Interviewer: The target is phosphoribosylglycinamide formyltransferase, with this sequence: MTHRRPLRLVVLISGPGTNLQALIHAQHAGELDAEIQAVFSDHIDAQGLERARRADIDARYINPADYDDGAAFDAALAQEILVYDPDLVVLAGFMRILSPSFVETFAGRMLNIHPSLLPRFKGLDTHRRVLQAGERFHGATVHFVTKDMDGGPSVIQYRIQVRTKDTATSLKDRVSQGEHIVLPRAVAWFAEQRLSVNDGAVMLDGRQLMQPVLVEGEV

The starting design is a minibinder of 91 residues: SLYNIMWKYDNVFFQFMDYVEKGQDDEALGILDELYEKEKDVLDLIKELRVELADDDSKDAKALLKRADYYEELVEEAEDYVKFAVEEILQ

The predicted pose of the binder on its target:
């Protein structure tokens, strides 16, 4: 057997944790050869922590107020994560910017999911901003996190057409459905040793991805 | 450092967002002065870095200026969020 044990996964969240829940479901369904070792949050009341507890996954809160500055916060967070010996760290609704030192600790083994078709609409509140800009397309992107904070190289995207009747809420729900497909798929590729990154080049199945894998949603 | 100044801004901004999401309107309005002060700290540092590093062609200087550009974009988007949230509270 080329691989004997599940990938060791740590997930960082700041809020509802619906992408975390999608990973938990995929793990339980045998669709993901990974085990979530811990879930970390910078928000004590994040619903994602409760999702972790319900799944018997260690739920850890790290309080930014306990630290003198961001470097101290990130160092402590990295050390707590390393206790779980992760093969992969996933940012799934984690809102804080991480220091270059933190990112280097997990170089090549950290993924983020962002609710836009990167490189467009970086930052927050993307569903409303996409509607206000009159965009014809919207979606979500899974990408590697590198010390270059303008996104890192993309792995897979979910794309939908924006409907004239969409609201920020309906668009968020439609994009979220695709996030729950593309994030577990990227994690599965990593667990199967099919996905890697080297000097900004994403490799999938031995070939460099020149563009992210595109998953089209219903029109 | 730029990261630490941005981190301090983010602490206040995330607290503002939390107050808004929980409907704690008085608390959200009550931290606006601190939020704007931290925003100014970030933008002032970015301005200083651009002056200090204008002629520095090193890889590290280029990376820092690129990060400064990114942080400025995030602050601008956060300010748009704050503007809309305050308008909703005060209507």
């Amino acid at each position: 057997m080329t691989h004997r044990r599940p990938l060791r996964l740590v997930v960082l969240i700041s809020g509802p944790g619906t992408n975390l829940q999608a990973l938990i479901h995929a793990q339980h369904a045998g669709e993901l050869d990974a085990e979530i070792q811990a879930v970390f949050s910078d928000h004590i009341d994040a619903q994602g922590l409760e999702r972790a507890r319900r799944a018997d996954i260690d739920a850890r809160y790290i309080n930014p107020a306990d630290y003198d500055d961001g470097a101290a916060f990130d160092a402590a967070l990295a050390q707590e994560i390393l206790v779980y010996d992760p093969d992969l760290v996933v940012l799934a609704g984690f809102m804080r910017i991480l220091s270059p030192s933190f990112v280097e600790t997990f170089a090549g083994r950290m993924l983020n999911i962002h609710p836009s078709l990167l490189p467009r609409f970086k930052g927050l509140d993307t569903h409303r901003r996409v509607l206000q800009a009159g965009e014809r397309f919207h979606g979500a992107t899974v990408h590697f996190v590198t010390k270059d904070m303008d996104g890192g190289p993309s792995v897979i995207q979910y794309r939908i057409q924006v409907r004239t009747k969409d609201t920020a809420t309906s668009l968020k729900d439609r994009v979220s459905q695709g996030e729950h497909i593309v994030l577990p798929r990227a994690v599965a590729w990593f667990a199967e040793q099919r996905l890697s990154v080297n000097d900004g080049a994403v490799m999938l199945d031995g070939r460099q991805l020149m563009q992210p894998v595109l998953v089209e949603g219903e029109v | 450092s730029l990261y630490n100044i941005m981190w301090k801004y983010d602490n206040v901004f995330f607290q503002f967002m939390d107050y808004v999401e929980k409907g704690q309107d008085d608390e959200a309005l009550g931290i606006l002065d601190e939020l704007y002060e931290k925003e100014k700290d970030v933008l002032d540092l970015i301005k200083e870095l651009r002056v200090e590093l204008a002629d520095d062609d090193s890889k590290d200087a280029k990376a820092l200026l690129k990060r400064a550009d990114y942080y400025e974009e995030l602050v601008e988007e956060a300010e748009d969020y704050v503007k809309f949230a305050v308008e909703e509270i005060l209507q």

Where do the two meet?

Designer: The structures and outcomes are all computed rather than measured, with each replacement's effect inferred from a prediction of the complex. The binder lays its first and third helices across a site made mostly of loops. Helix 1 covers the target's P64, G70, F73 and D74 and follows the stretch from M95 to S99. Helix 3 reaches the target's P100, R129 and M149, and both helices touch its I97.

Interviewer: What does N11→G do in the binder?

Designer: N11, on helix 1, forms a hydrogen bond with the target's R96. The calculation is indifferent to the replacement, so the starting design remains the baseline, the best design so far. Glycine hardly reaches R96, and a few contacts shift elsewhere. The hydrogen bond seems to contribute little.

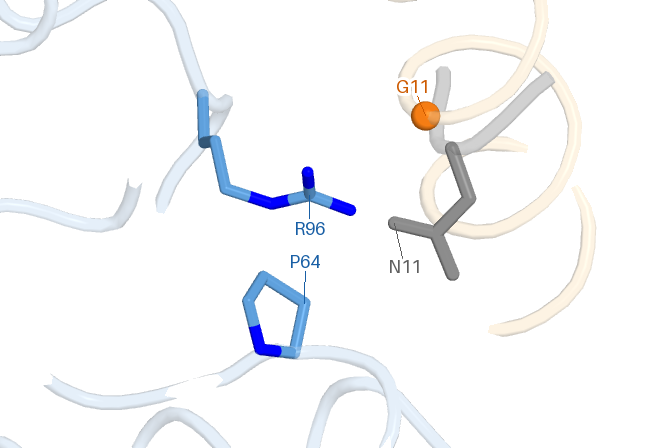
Binder replacement N11→G beside the target's P64 and R96, with the old residue in gray, the new one in orange and the target's residues in blue. Only one of the repeated predictions is pictured each time, with dashes for its possible hydrogen bonds; the description keeps to bonds found in a majority of the models.

Interviewer: And exchanging one aromatic ring for another, with W7→Y?

Designer: The binder's W7, also on helix 1, rests against the target's P64, D69, G70 and F73. Tyrosine brings a large predicted loss and is not kept. The variant cannot be placed reliably on the target, so I can't describe new contacts. Probably this patch needs the broad double ring of tryptophan, and a single ring covers too little of it.

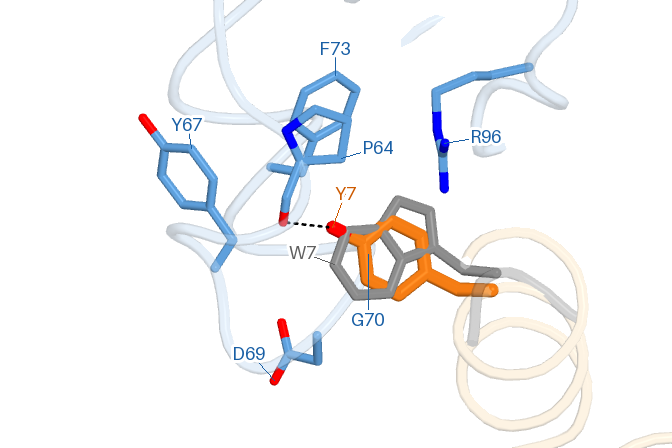
Binder replacement W7→Y among the target's P64, Y67, D69, G70 and F73.

Interviewer: What about Y3→R, one turn earlier?

Designer: The binder's Y3 lies among the target's G70, D74, I97, L98 and S99, with hydrogen bonds to D74 and the backbone of I97. Arginine is predicted to destabilize the complex severely, and the baseline stands. No dependable arrangement of the two chains emerges. Although arginine could in principle pair with D74, I infer that a charge cannot substitute for a ring that fills the space while positioning a hydroxyl group.

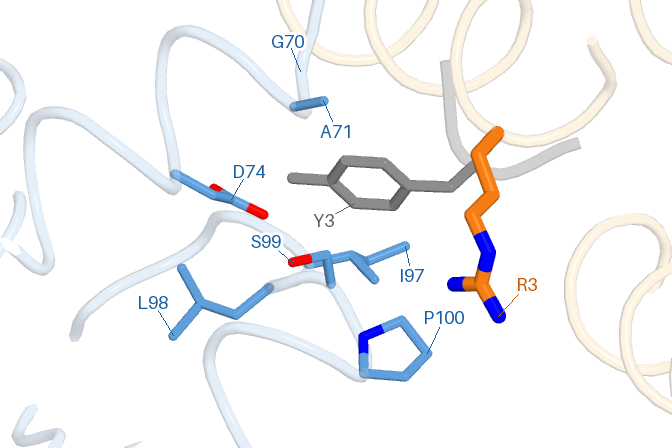
Binder replacement Y3→R near the target's G70, D74, I97, L98 and S99.

Interviewer: How does K22→T fare?

Designer: K22, at the far end of binder helix 1, makes a salt bridge with the target's D45. Predicted binding is about the same with threonine, so lysine stays. The shorter side chain has no lasting contact with the target, and the bridge from binder K66 to target D150 also disappears. Such pairs may be worth little because water competes well for their charges.

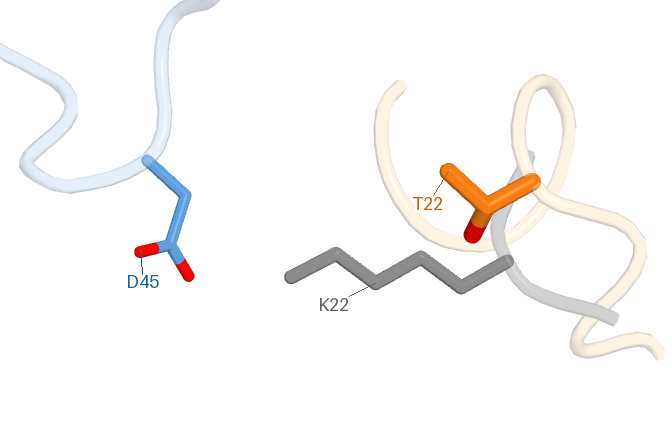
Binder replacement K22→T and the target's D45.

Interviewer: What happens with F14→L?

Designer: F14 sits midway along binder helix 1, against the target's M95 and R96. Leucine is predicted to strengthen binding greatly, and this variant becomes the baseline. It touches the same two residues, but the binder's D10 now meets the target's I97 and forms a hydrogen bond with its backbone. The smaller side chain may let the helix settle better against that loop.

The gain comes even though binder K66 loses its salt bridges to target D148 and D150, binder E77 loses its bridge to target R129, and binder E73 approaches the like charge of D150. That suggests fit at the center matters more than those charges.

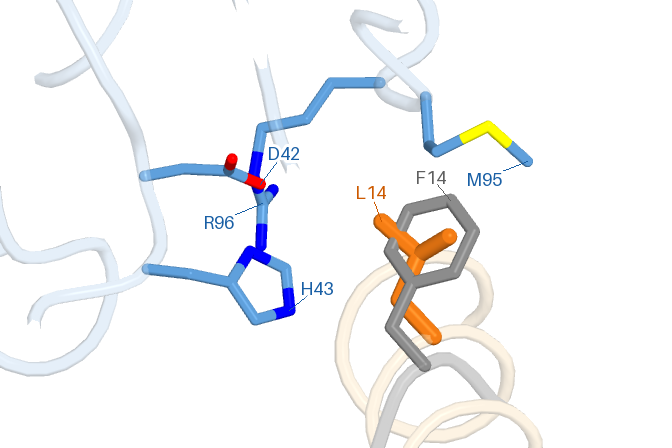
Binder replacement F14→L beside the target's D42, H43, M95 and R96.

Interviewer: With L14 in place, what does F84→G do?

Designer: In this baseline F84, late in binder helix 3, leans on the target's R128. Glycine is expected to hurt, so it is left behind. The position no longer keeps in contact with the target. The cost could come from that lost packing or from glycine's tendency to loosen a helix, and this variant cannot separate the two.

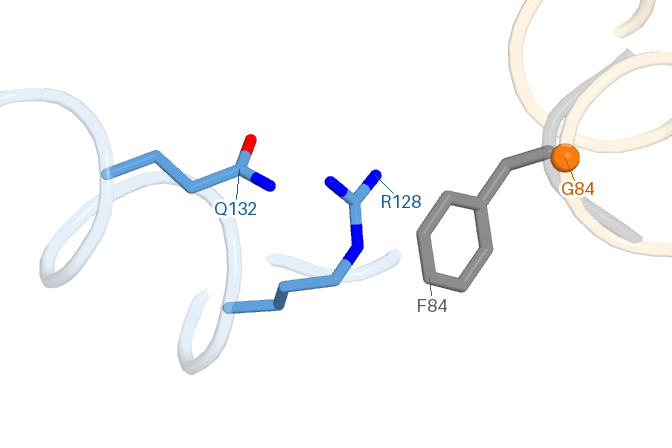
Binder replacement F84→G near the target's R128 and Q132.

Interviewer: And M6→V, back on helix 1?

Designer: The binder's M6 lies against the target's I97. Valine gives neither a predicted gain nor a loss, and methionine is retained. The shorter side chain only grazes I97. Other binder residues also cover I97, which may make this particular contact dispensable.

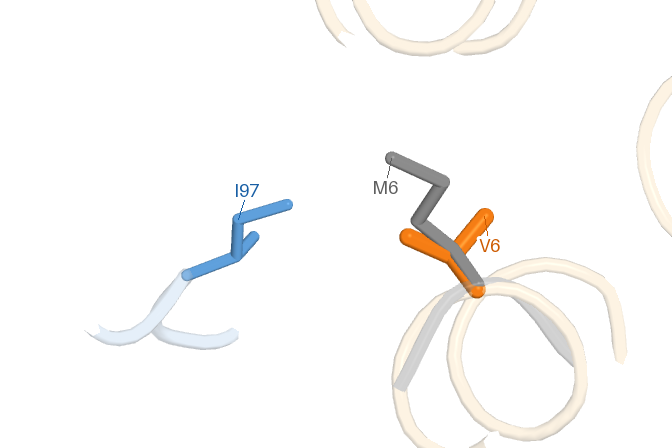
Binder replacement M6→V next to the target's I97.

Interviewer: What does the calculation make of Y3→K?

Designer: Here the binder's Y3 touches the target's G70, D74, L98 and S99, and keeps its hydrogen bonds to D74 and the I97 backbone. Lysine is strongly disfavored by the calculation, so tyrosine stays. As with arginine, there is no trustworthy bound structure to inspect. Both results suggest that a flexible, positive side chain is a poor match for this spot, despite the acid nearby.

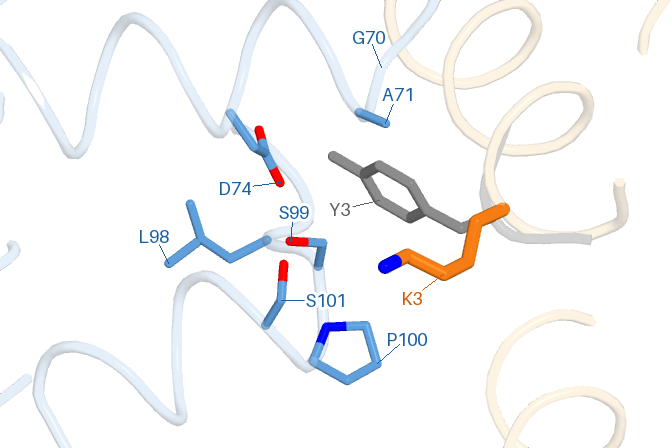
Binder replacement Y3→K, laid onto the baseline's pose, with the target's G70, D74, L98 and S99.

Interviewer: How about F84→D, which puts an acid near an arginine?

Designer: It removes the binder ring that rests on the target's R128. The replacement is predicted to weaken binding sharply and is not carried forward. Aspartate does form a salt bridge with R128, while binder R67 loses its contact with target M149. The contacts don't readily explain so large a loss. Aspartate is poor at supporting a helix, and its charge may be unwelcome a turn from the binder's own D80. A salt bridge in a model does not by itself signal an improvement.

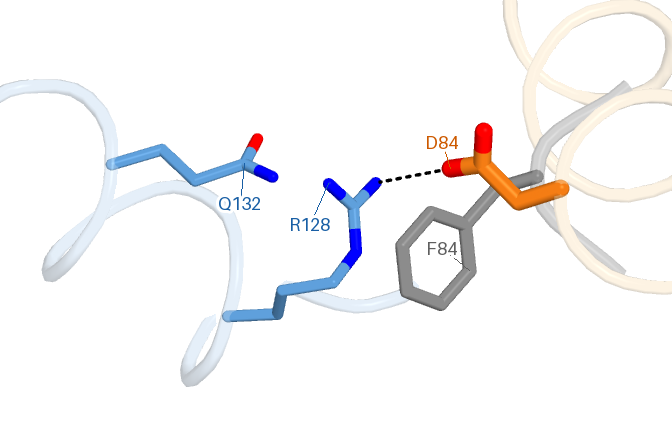
Binder replacement F84→D with the target's R128 and Q132.

Interviewer: What comes of E77→I?

Designer: E77, on binder helix 3, only brushes the target's K122, G123 and L124 in the baseline. Isoleucine is predicted to stabilize the complex, so the new baseline carries both L14 and I77. The isoleucine nestles against the target's L124 and R129. Nearby, binder D80 gains a salt bridge with target R128, and binder Y81 comes against L124. A nonpolar side chain probably suits the leucine and the hydrocarbon stem of R129, helping to seat this part of the helix.

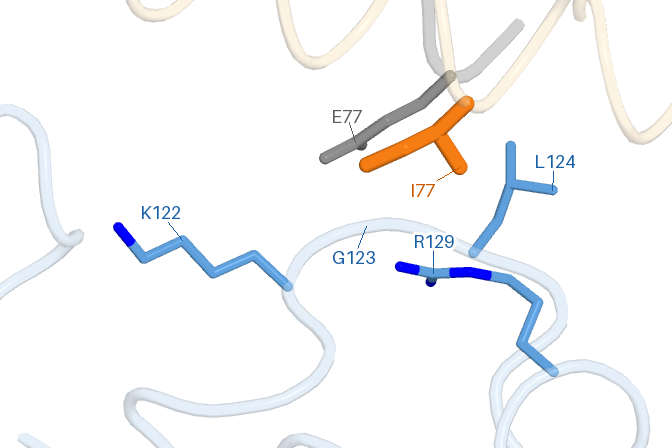
Binder replacement E77→I among the target's K122, G123, L124 and R129.

Interviewer: On that baseline, what about F84→N?

Designer: The binder's F84 still lies on the target's R128. With asparagine the prediction hardly moves, and phenylalanine is kept. Asparagine makes only glancing contact with R128, and binder L14 loses touch with target M95. So the ring is not essential here. The earlier losses may reflect glycine's flexibility and aspartate's charge, or the new contacts around I77 may make position 84 more forgiving. Because the baselines differ, I can't say which.

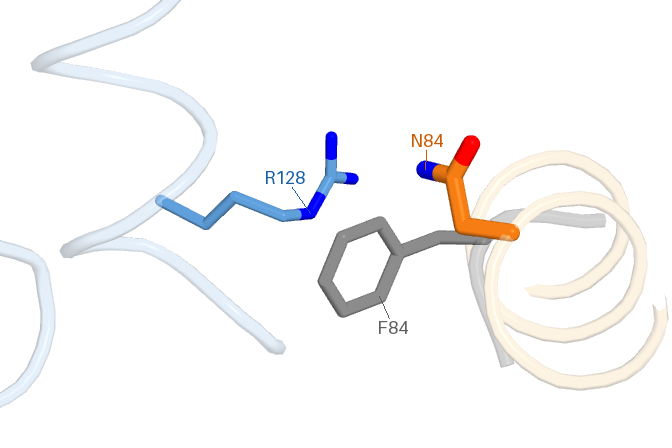
Binder replacement F84→N beside the target's R128.

Interviewer: How does M17→L compare?

Designer: M17, on binder helix 1, touches the target's M95. Leucine is expected neither to help nor to hurt, leaving the baseline as it is. It has little contact with M95, while binder W7 picks up target Y67 and binder I77 loses target L124. These shifts may offset each other or simply be too minor to matter.

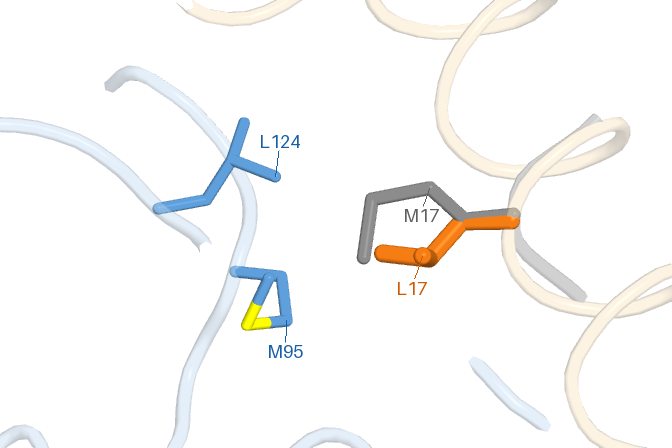
Binder replacement M17→L near the target's M95 and L124.

Interviewer: And Y70→Q?

Designer: Y70, on binder helix 3, sits against the target's M149. The calculation has no real preference, so tyrosine remains. Glutamine preserves the M149 contact and adds a hydrogen bond to the target's D150. Apparently an aromatic ring is optional here, and the new bond may do no more than replace bonds to water.

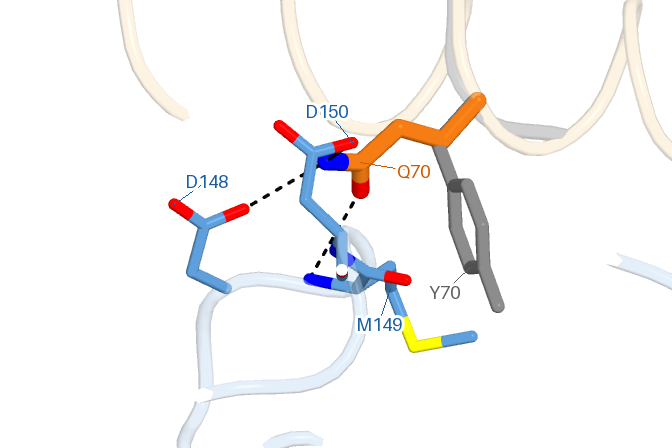
Binder replacement Y70→Q with the target's D148, M149 and D150.

Interviewer: What is the effect of K8→T?

Designer: K8, on binder helix 1, is only just within reach of the target's D68. The complex is predicted to be about as stable as before, and the replacement is not adopted. Threonine makes no persistent contact. The lysine was probably too loosely engaged for its charge to count for much.

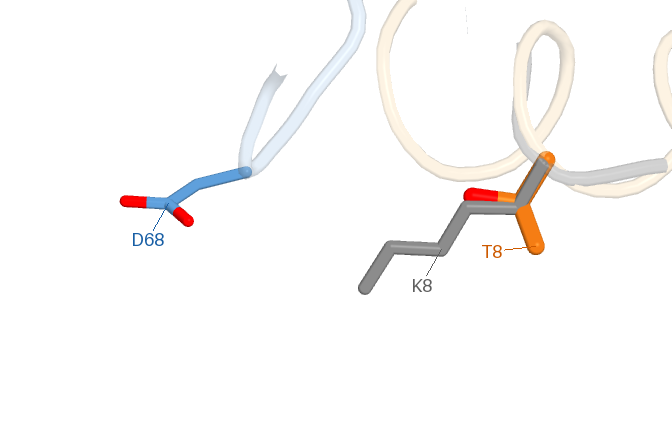
Binder replacement K8→T and the target's D68.

Interviewer: What about D18→Q?

Designer: D18, on binder helix 1, sits close to another negative charge, the target's D45. Glutamine leaves predicted binding essentially level, so the baseline holds. It removes the like-charge pairing and forms a hydrogen bond with the target's H43. Both look useful, but water may blunt the repulsion and the bond alike.

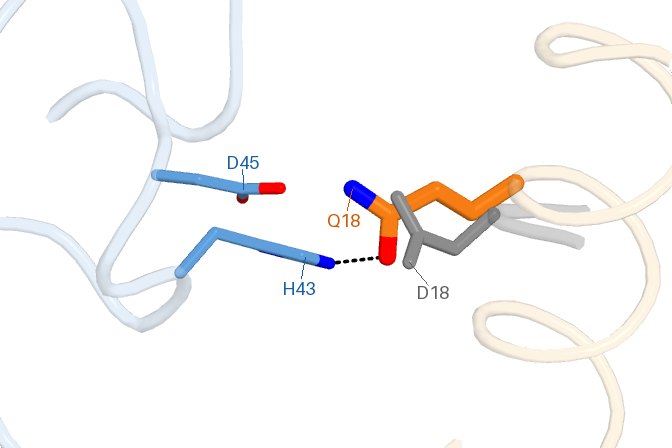
Binder replacement D18→Q beside the target's H43 and D45.

Interviewer: Which design comes out best overall?

Designer: The one carrying F14→L and E77→I, a large predicted gain over the start, with a confidently modelled interface. Its sequence is: SLYNIMWKYDNVFLQFMDYVEKGQDDEALGILDELYEKEKDVLDLIKELRVELADDDSKDAKALLKRADYYEELVEIAEDYVKFAVEEILQ

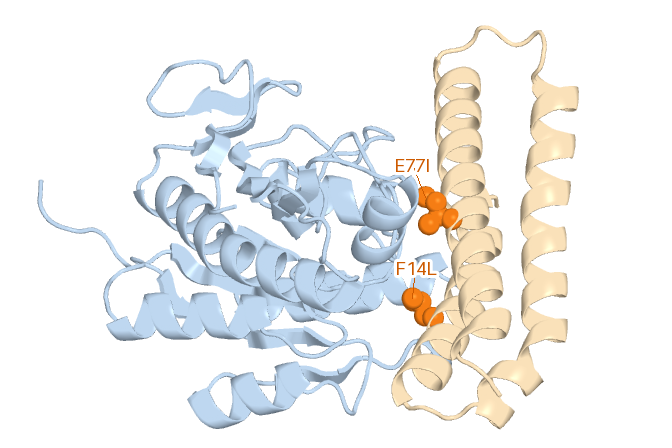
The whole final complex, with the target in pale blue, the binder in pale orange and the binder's L14 and I77 as orange spheres.

Interviewer: So what does this target want from a binder?

Designer: The predictions favor two aromatic anchors on helix 1: tyrosine at position 3, bonded to the target's D74 and I97 backbone, and tryptophan at 7, against its P64 and F73. They prefer leucine to phenylalanine at 14, beside the target's M95 and R96, and isoleucine to glutamate at 77, beside its L124 and R129.

They argue against a positive side chain at binder position 3, the smaller tyrosine ring at 7, and glycine or aspartate at 84, where phenylalanine serves and asparagine is tolerated alongside I77. Positions 6, 8, 11, 17, 18, 22 and 70 each accept the one alternative tried. Overall, the predictions favor keeping the anchors and fitting nonpolar side chains to the target's loops over adding isolated salt bridges or hydrogen bonds.